Minibinder edits against the DUF5348 domain-containing protein of Desulforamulus reducens

The surface this binder covers is mostly one long helical stretch of the target, with exposed hydrophobic side chains bordered by charged ones and a patch of strands near one end. The target is the DUF5348 domain-containing protein from Desulforamulus reducens, possibly just one domain of it.

Target sequence: MVVFFWPGSACFLQRSWFLIFYEEAVMTKVKELVNNKQVELDRLTDVCESYLDDINILSQAVDYLLQQRSEGKLSQVHGGQFRLEGEDILLKEGYPLEVLIEDNGVTGWQIGRLMFDHTKDEYYFIGHGSKRYMLKPGMLAAVRLQSIYGQSSCQSHHS

Starting binder, 63 residues in two helices: MNKLYEKLKQLYEKLEKIWEKLKPLPPVTPDYSEFKKYVKSAFKRAYKKMIQLLKIIKEILEQ

All structures and binding outcomes here are computed, not measured. Edits are always in the binder, and each variant is built on and compared with the best design so far, called the baseline.

1. Leu11Ser + Ile57Tyr. Leu11, in the first helix, packs against target Cys48, Tyr51, Leu52 and Ile55, while Ile57, in the second, grazes target Leu44. The predicted affinity trails the baseline's, and no reliable pose emerges. Removing a well-packed leucine could be costly in this setting, but the two edits cannot be separated.

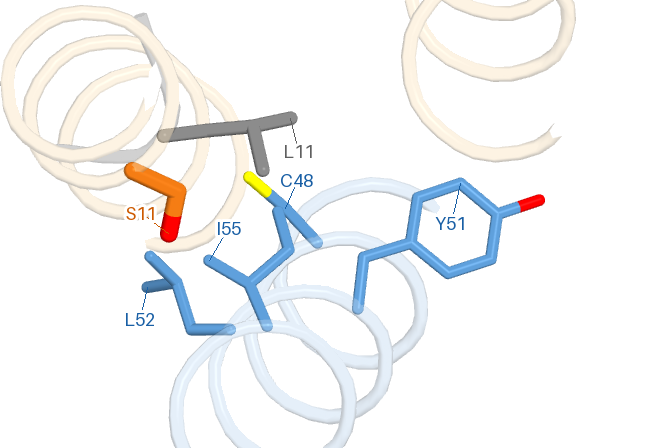
Leu11Ser laid onto the earlier pose by target Cys48, Tyr51, Leu52 and Ile55, with the old side chain gray, the new one orange and target residues blue. Here and below, any dashes link polar atoms that lie close in one sampled model; the text counts only contacts that most of the models share.

2. Lys7Arg. Lys7 lies against target Cys48 and Leu52 and forms a salt bridge with Glu49. The edited sequence is predicted to bind more loosely, and its placement is uncertain. Arginine keeps the charge, so its bulkier, flat tip may be the problem.

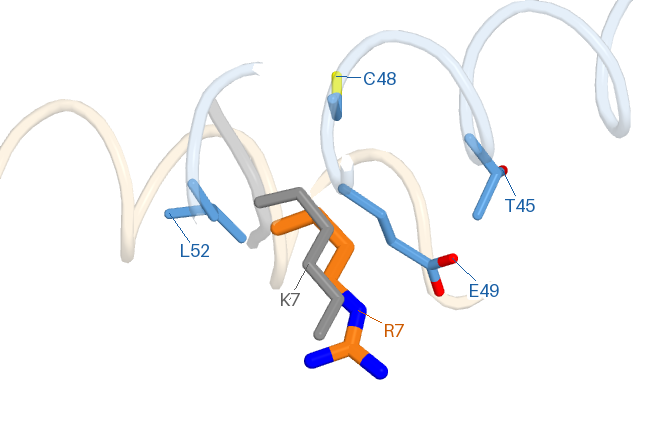
Lys7Arg with target Thr45, Cys48, Glu49 and Leu52.

3. Lys17Ile + Ala46Leu + Leu61Met. Lys17 has no steady partner, Ala46 barely reaches target Ile55, and Leu61 rests on target Leu33. Set against the baseline, this variant's modelled binding is superior, so all three edits carry forward. In a shifted pose, Leu46 packs against target Asp54, Ile55 and Leu58, Met61 spans target Lys29, Val30 and Leu33, and Ile17 stays out of contact. Filling the space beside the small alanine is a plausible gain, though it is not tested alone.

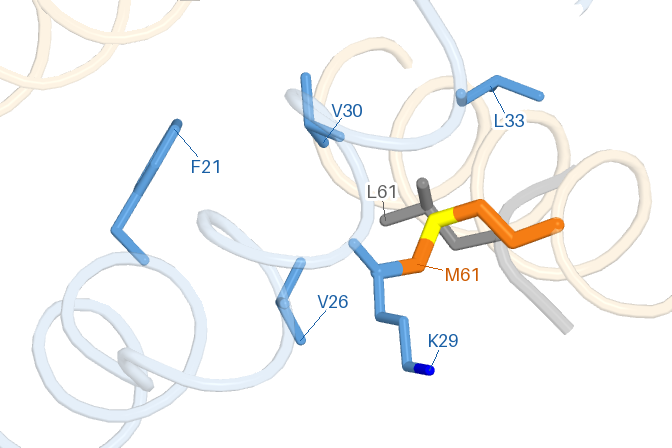
Leu61Met with target Phe21, Val26, Lys29, Val30 and Leu33.

4. Lys49Thr. Lys49, in the second helix, lies against target Tyr51. The predicted affinity falls far below the baseline's, with no dependable pose. Threonine is short and beta-branched, so it probably both reaches the ring less well and suits the helix less.

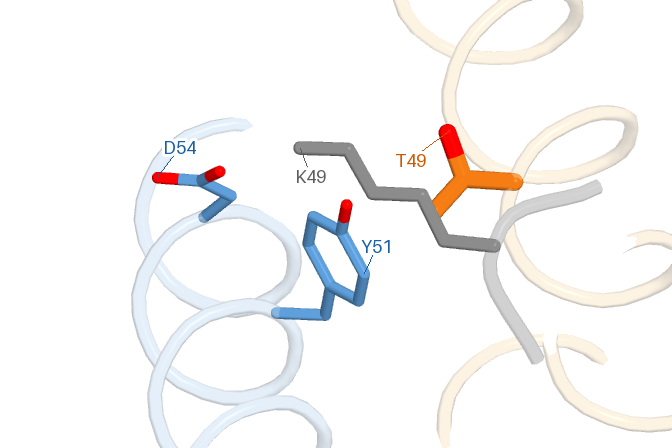
Lys49Thr with target Tyr51 and Asp54.

5. Lys7Leu + Leu11Ser + Ile57Tyr. Lys7 contacts target Cys48 and Leu52 and pairs with Glu49. Leu11 covers target Cys48, Tyr51 and Leu52, and Ile57 brushes target Val30 and Leu44. This sequence is predicted to bind more tightly and becomes the baseline.

The pose shifts, with Leu7 on target Cys48 and Glu49, Ser11 on Tyr51, and Tyr57 on Leu41 and Leu44. Binder residues 46 and 50 gain backbone hydrogen bonds to target Tyr51, perhaps because serine leaves the ring room to settle. Two of these edits lost in variant 1, so context matters: both Leu7 and the edits of variant 3 are new since then.

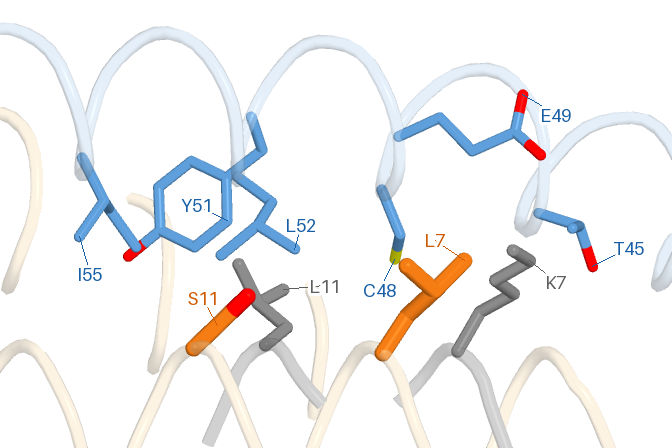
Lys7Leu + Leu11Ser with target Thr45, Cys48, Glu49, Tyr51, Leu52 and Ile55.

6. Glu16Arg + Ile18Leu. Glu16 skims target Leu13, and Ile18 packs against target Leu58 and Ser59. Modelled binding is about level with the baseline, which stays. Arg16 finds no lasting partner, while Leu18 adds target Val62. The pose moves and other contacts come and go, which may cancel any gain.

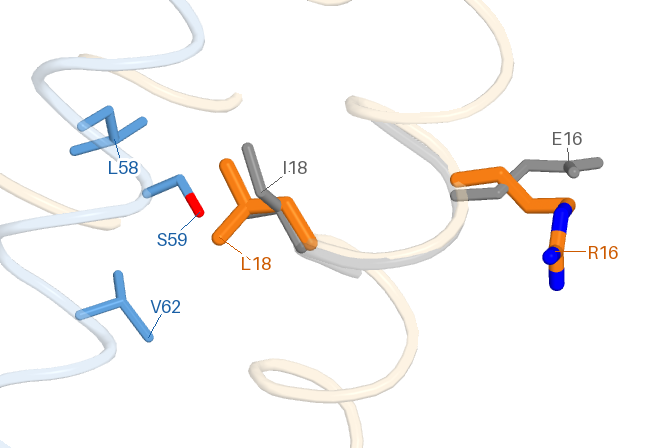
Glu16Arg + Ile18Leu with target Leu58, Ser59 and Val62, the old binder laid onto the new pose.

7. Met50Phe. Met50 packs against target Tyr51 and makes a backbone hydrogen bond to it. The predicted affinity roughly equals the baseline's, so the edit is not kept. Phe50 still meets Tyr51, but the pose shifts and the hydrogen bond goes. Either hydrophobic side chain seems able to cover the ring.

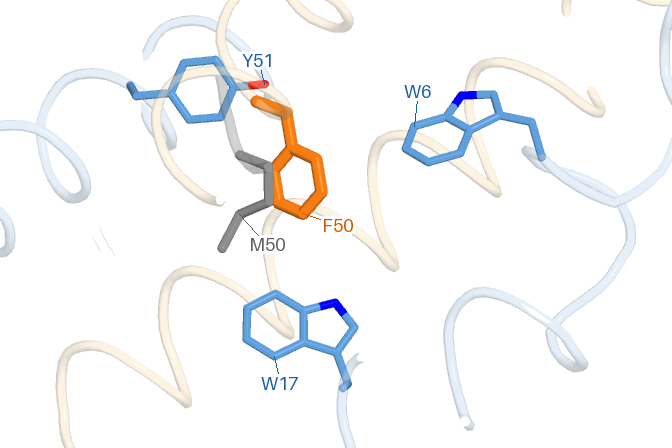
Met50Phe with target Trp6, Trp17 and Tyr51.

8. Leu8Trp + Lys9Arg + Phe43Tyr. Leu8 sits on target Cys48, Phe43 sits on target Leu58, and Lys9 has no steady contact. The sequence is predicted to bind about as tightly as before, and the baseline stands. Trp8 and Tyr43 only graze those partners, and Arg9 remains free. Some contacts with target Tyr51 are lost, possibly offset by binder Leu53 reaching target Leu44 and Val47.

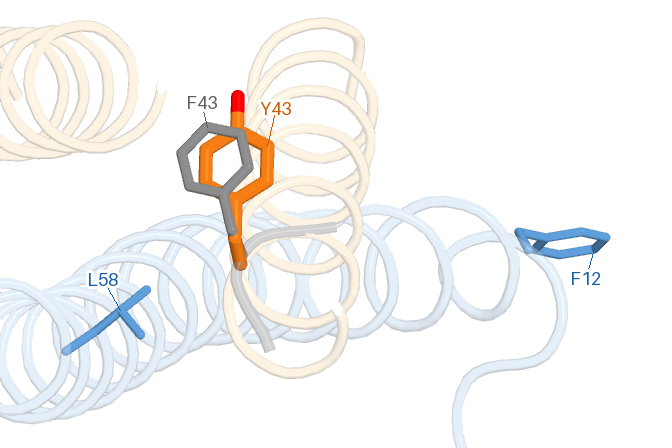
Phe43Tyr with target Phe12 and Leu58.

9. Leu4Gln + Ile18Lys + Glu20Trp. Leu4 packs against target Leu44, Thr45 and Cys48, and Ile18 against target Leu58 and Ser59. Glu20 touches nothing consistently. Against the baseline, modelled binding is far inferior, and no convincing pose is found. Putting polar groups at two hydrophobic contacts along the first helix is the likely cause, though neither is isolated.

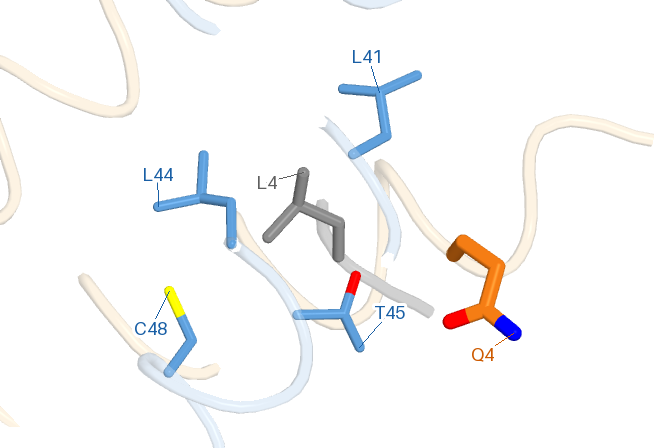
Leu4Gln laid onto the earlier pose, with target Leu41, Leu44, Thr45 and Cys48.

10. Leu25Glu + Leu54Val + Lys55Leu. Leu25, in the connecting loop, touches target Leu66, while the other two have no steady contacts. The predicted affinity about matches the baseline's, and nothing carries forward. None of the new side chains engages the target, so this loop contact appears dispensable here.

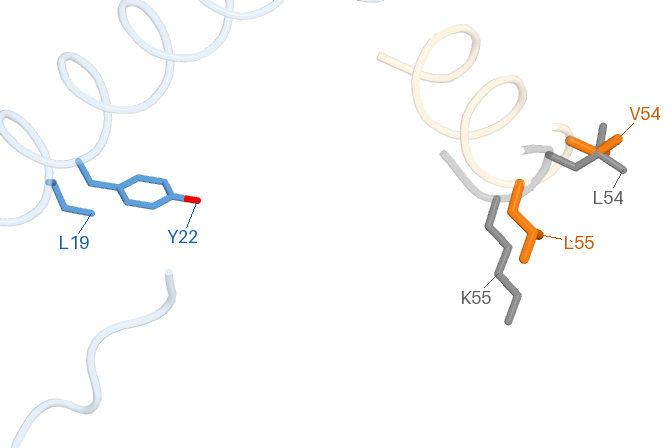
Leu54Val + Lys55Leu with target Leu19 and Tyr22.

11. Pro24Ile. Pro24, at the end of the first helix, makes no steady contact with the target. The sequence is predicted to bind more tightly and is the new baseline. The pose adjusts, and Ile24 packs against target Leu66. This single edit probably helps by extending the hydrophobic face, although removing proline may also relax the backbone.

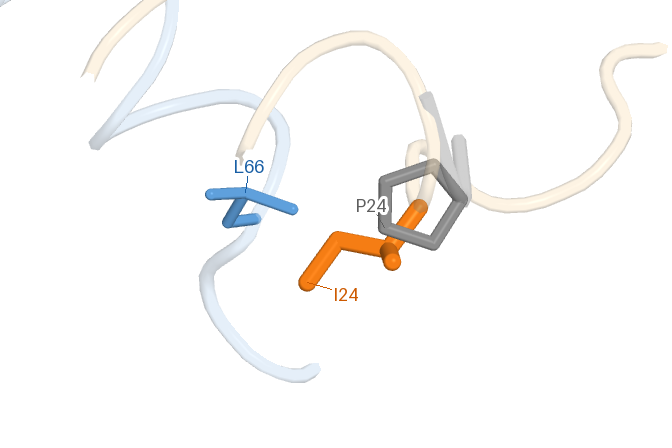
Pro24Ile with target Leu66, the old binder laid onto the new pose.

12. Phe43His + Met50Phe. Phe43 rests on target Leu58, and Met50 has its packing and backbone hydrogen bond with target Tyr51. Modelled binding is superior to the baseline's, and both edits are kept. His43 barely meets Leu58, while Phe50 now preserves both interactions with Tyr51.

The new contacts lie elsewhere: binder Tyr32 reaches target Arg69, and binder Phe35 reaches target Trp109 and Gln110. The second helix may seat better against the strands. Met50Phe alone was neutral before Ile24 arrived, so the credit cannot be assigned to either edit.

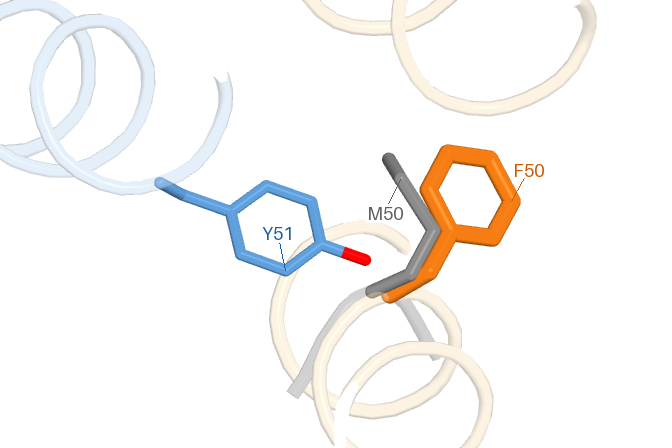
Met50Phe with target Tyr51.

13. Leu15Lys + Tyr38Ala + Lys49Leu. These residues pack against target Ile55, Trp6 and Tyr51, respectively. The predicted affinity trails the baseline's by a wide margin. Leu49 keeps Tyr51, but Lys15 loses its contact and Ala38 only brushes target Phe12. In the shifted pose, binder Phe35 also leaves target Trp109, Gln110 and His128. A charge facing hydrophobic Ile55 is one reasonable suspect.

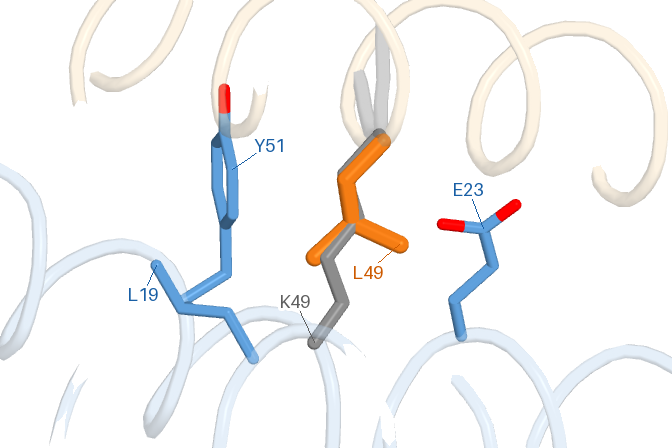
Lys49Leu with target Leu19, Glu23 and Tyr51, the old binder laid onto the new pose.

14. Ile18Asn + Tyr57Met + Met61Asp. Ile18 covers target Leu58 and Ser59, Tyr57 packs against target Leu44, and Met61 now just skims target Lys37 and Leu41. The sequence is predicted to bind much more loosely. Asn18 hydrogen-bonds to Ser59 but gives up Leu58, Met57 hardly touches Leu44, and Asp61 has no partner. Binder Tyr32 and Phe35 lose strand contacts too. The new hydrogen bond apparently cannot repay the lost packing.

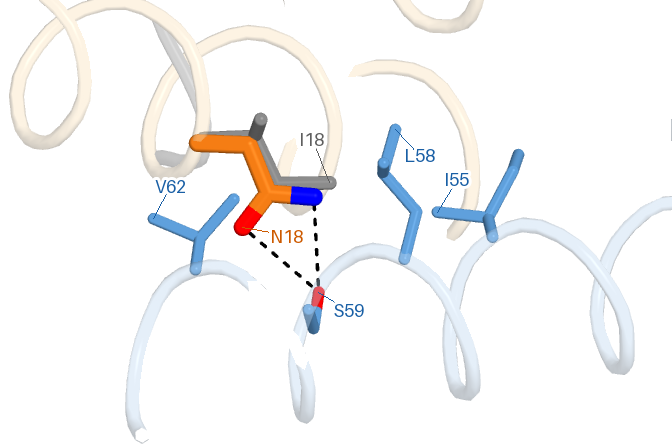
Ile18Asn with target Ile55, Leu58, Ser59 and Val62, the old binder laid onto the new pose.

15. Leu4Ile + Ile18Leu + Leu25Ile. Leu4 contacts target Leu44 and Cys48, Ile18 contacts Leu58 and Ser59, and Leu25 contacts Leu65 and Leu66. Compared with the baseline, modelled binding is inferior. Ile4 trades Cys48 for target Leu41 and Thr45, and Ile25 keeps its partners. Leu18 adds target Val62, but binder Leu22 and Val39 lose it, and binder Tyr32 drops its hydrogen bond to target Arg144. These swaps keep size and hydrophobicity, so shape probably matters.

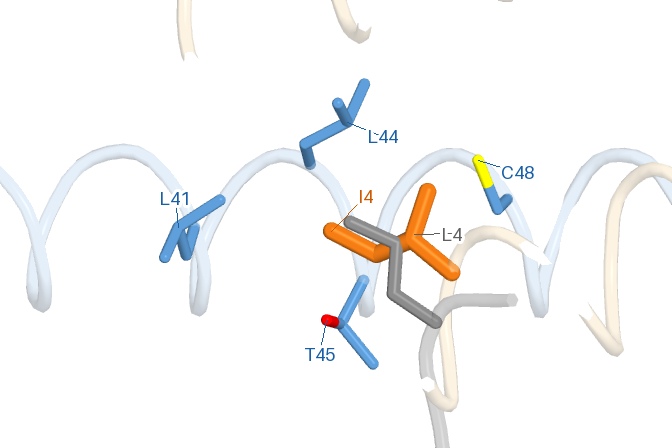
Leu4Ile with target Leu41, Leu44, Thr45 and Cys48.

16. Tyr38Lys + Ile56Thr. Tyr38 touches target Trp6, and Ile56 touches target Leu44. The predicted affinity is about equal to the baseline's, which is retained. Lys38 loses its contact, while Thr56, branched like isoleucine, keeps Leu44. The Trp6 contact looks optional, which suggests that losing it was not the main trouble in variant 13.

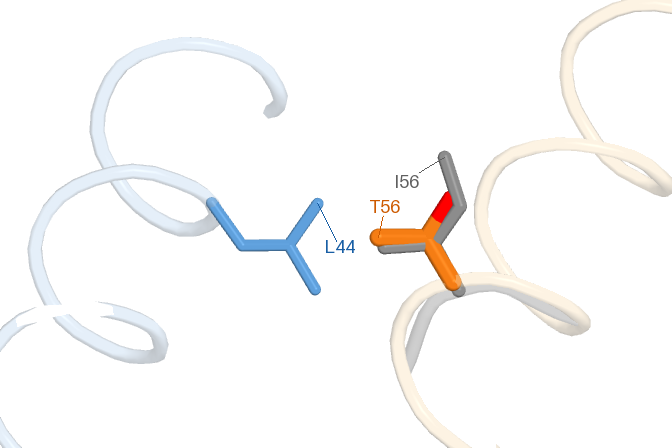
Ile56Thr with target Leu44, the old binder laid onto the new pose.

17. Leu7Gln + Tyr47Trp + Tyr57Phe. Leu7 lies on target Cys48 and Glu49, Tyr47 grazes target Tyr51, and Tyr57 meets target Leu44. This sequence is predicted to bind more loosely. Gln7 moves to target Leu52, Trp47 has no steady contact, and Phe57 adds Cys48. Binder Lys3 loses its salt bridge to Glu49 and binder Leu4 leaves Leu44, so the start of the first helix may be less well anchored.

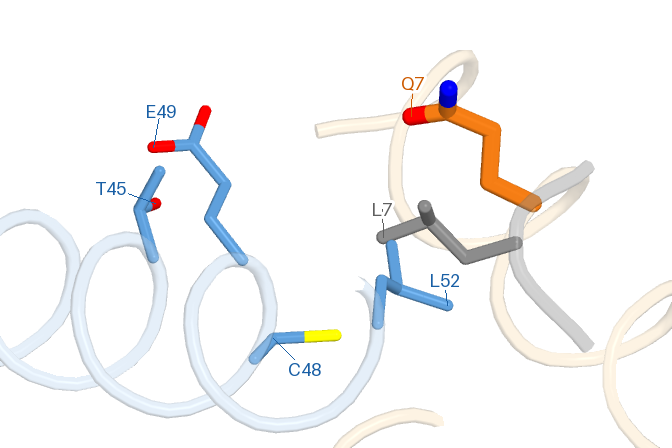
Leu7Gln with target Thr45, Cys48, Glu49 and Leu52.

18. Lys49Arg. Lys49 still lies along target Tyr51. Set against the baseline, the variant's modelled binding is inferior. Arg49 keeps that contact, while binder Asp31 gains target Trp109 and binder Val39 loses target Val62. These changes do not clearly explain the drop.

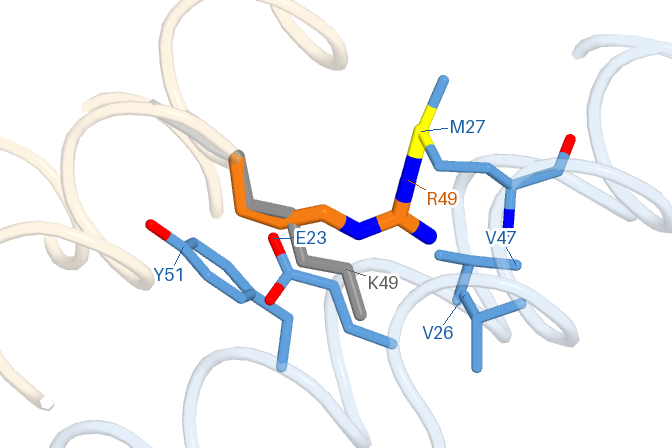
Lys49Arg with target Glu23, Val26, Met27, Val47 and Tyr51.

19. Leu7Asn + Ser11Tyr + Ile18Leu. Leu7 packs against target Cys48 and Glu49, Ser11 against Tyr51, and Ile18 against Leu58 and Ser59. The predicted affinity is far below the baseline's. Asn7 touches target Cys48 and Leu52, Tyr11 touches Cys48 and Tyr51, and Leu18 again adds Val62. Meanwhile binder Leu4, Gln10 and Leu22 each lose a contact. Ile18Leu was tolerated in variant 6, so suspicion falls more on polar Asn7 or bulky Tyr11.

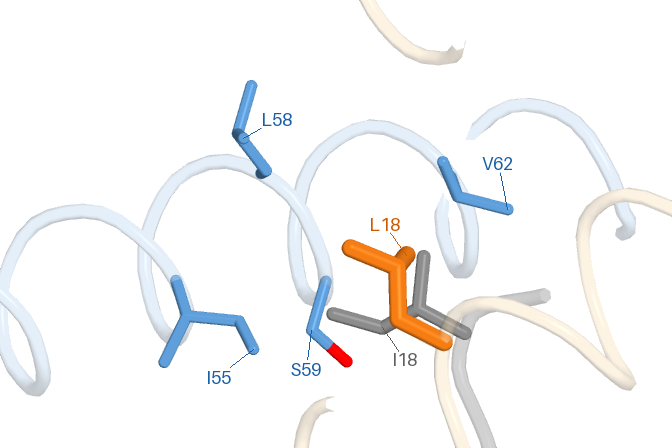
Ile18Leu with target Ile55, Leu58, Ser59 and Val62.

The best design overall is variant 12, which carries Lys7Leu + Leu11Ser + Lys17Ile + Pro24Ile + Phe43His + Ala46Leu + Met50Phe + Ile57Tyr + Leu61Met. It has a confidently modelled interface and is predicted to bind far better than the starting design.

Final sequence: MNKLYELLKQSYEKLEIIWEKLKILPPVTPDYSEFKKYVKSAHKRLYKKFIQLLKIYKEIMEQ

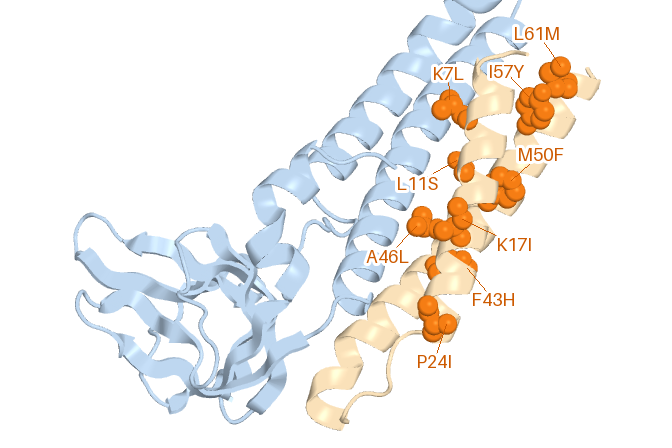
The final complex, with the target pale blue, the binder pale orange and side chains that differ from the start as orange spheres.

For this target, the predictions favor continuous hydrophobic cover from target Leu44 to Leu66. On the binder's first helix, that means leucines at 4 and 7 around target Cys48, Leu15 on Ile55, Ile18 on Leu58 and Ile24 on Leu66. Of these, only Ile24 is shown to help on its own. At the edges, binder Lys3, Lys14 and Lys21 make polar contacts with target Glu49, Asn56 and Asp63.

Target Tyr51 is the hub, surrounded by a small Ser11, hydrophobic Leu46, Phe50 and Leu53, and Lys49 from the binder. Aromatic side chains hold the second helix on either side, with Tyr32 and Phe35 on the strands around target Trp109, and Tyr57 on target Leu44. Binder positions 25, 38 and 56 appear more forgiving.

The predictions argue against threonine or arginine in place of Lys49, and against arginine at 7. Less certainly, since these edits came in groups, they disfavor polar replacements for Leu4, Leu7, Leu15 and Ile18, and a bulky ring at 11.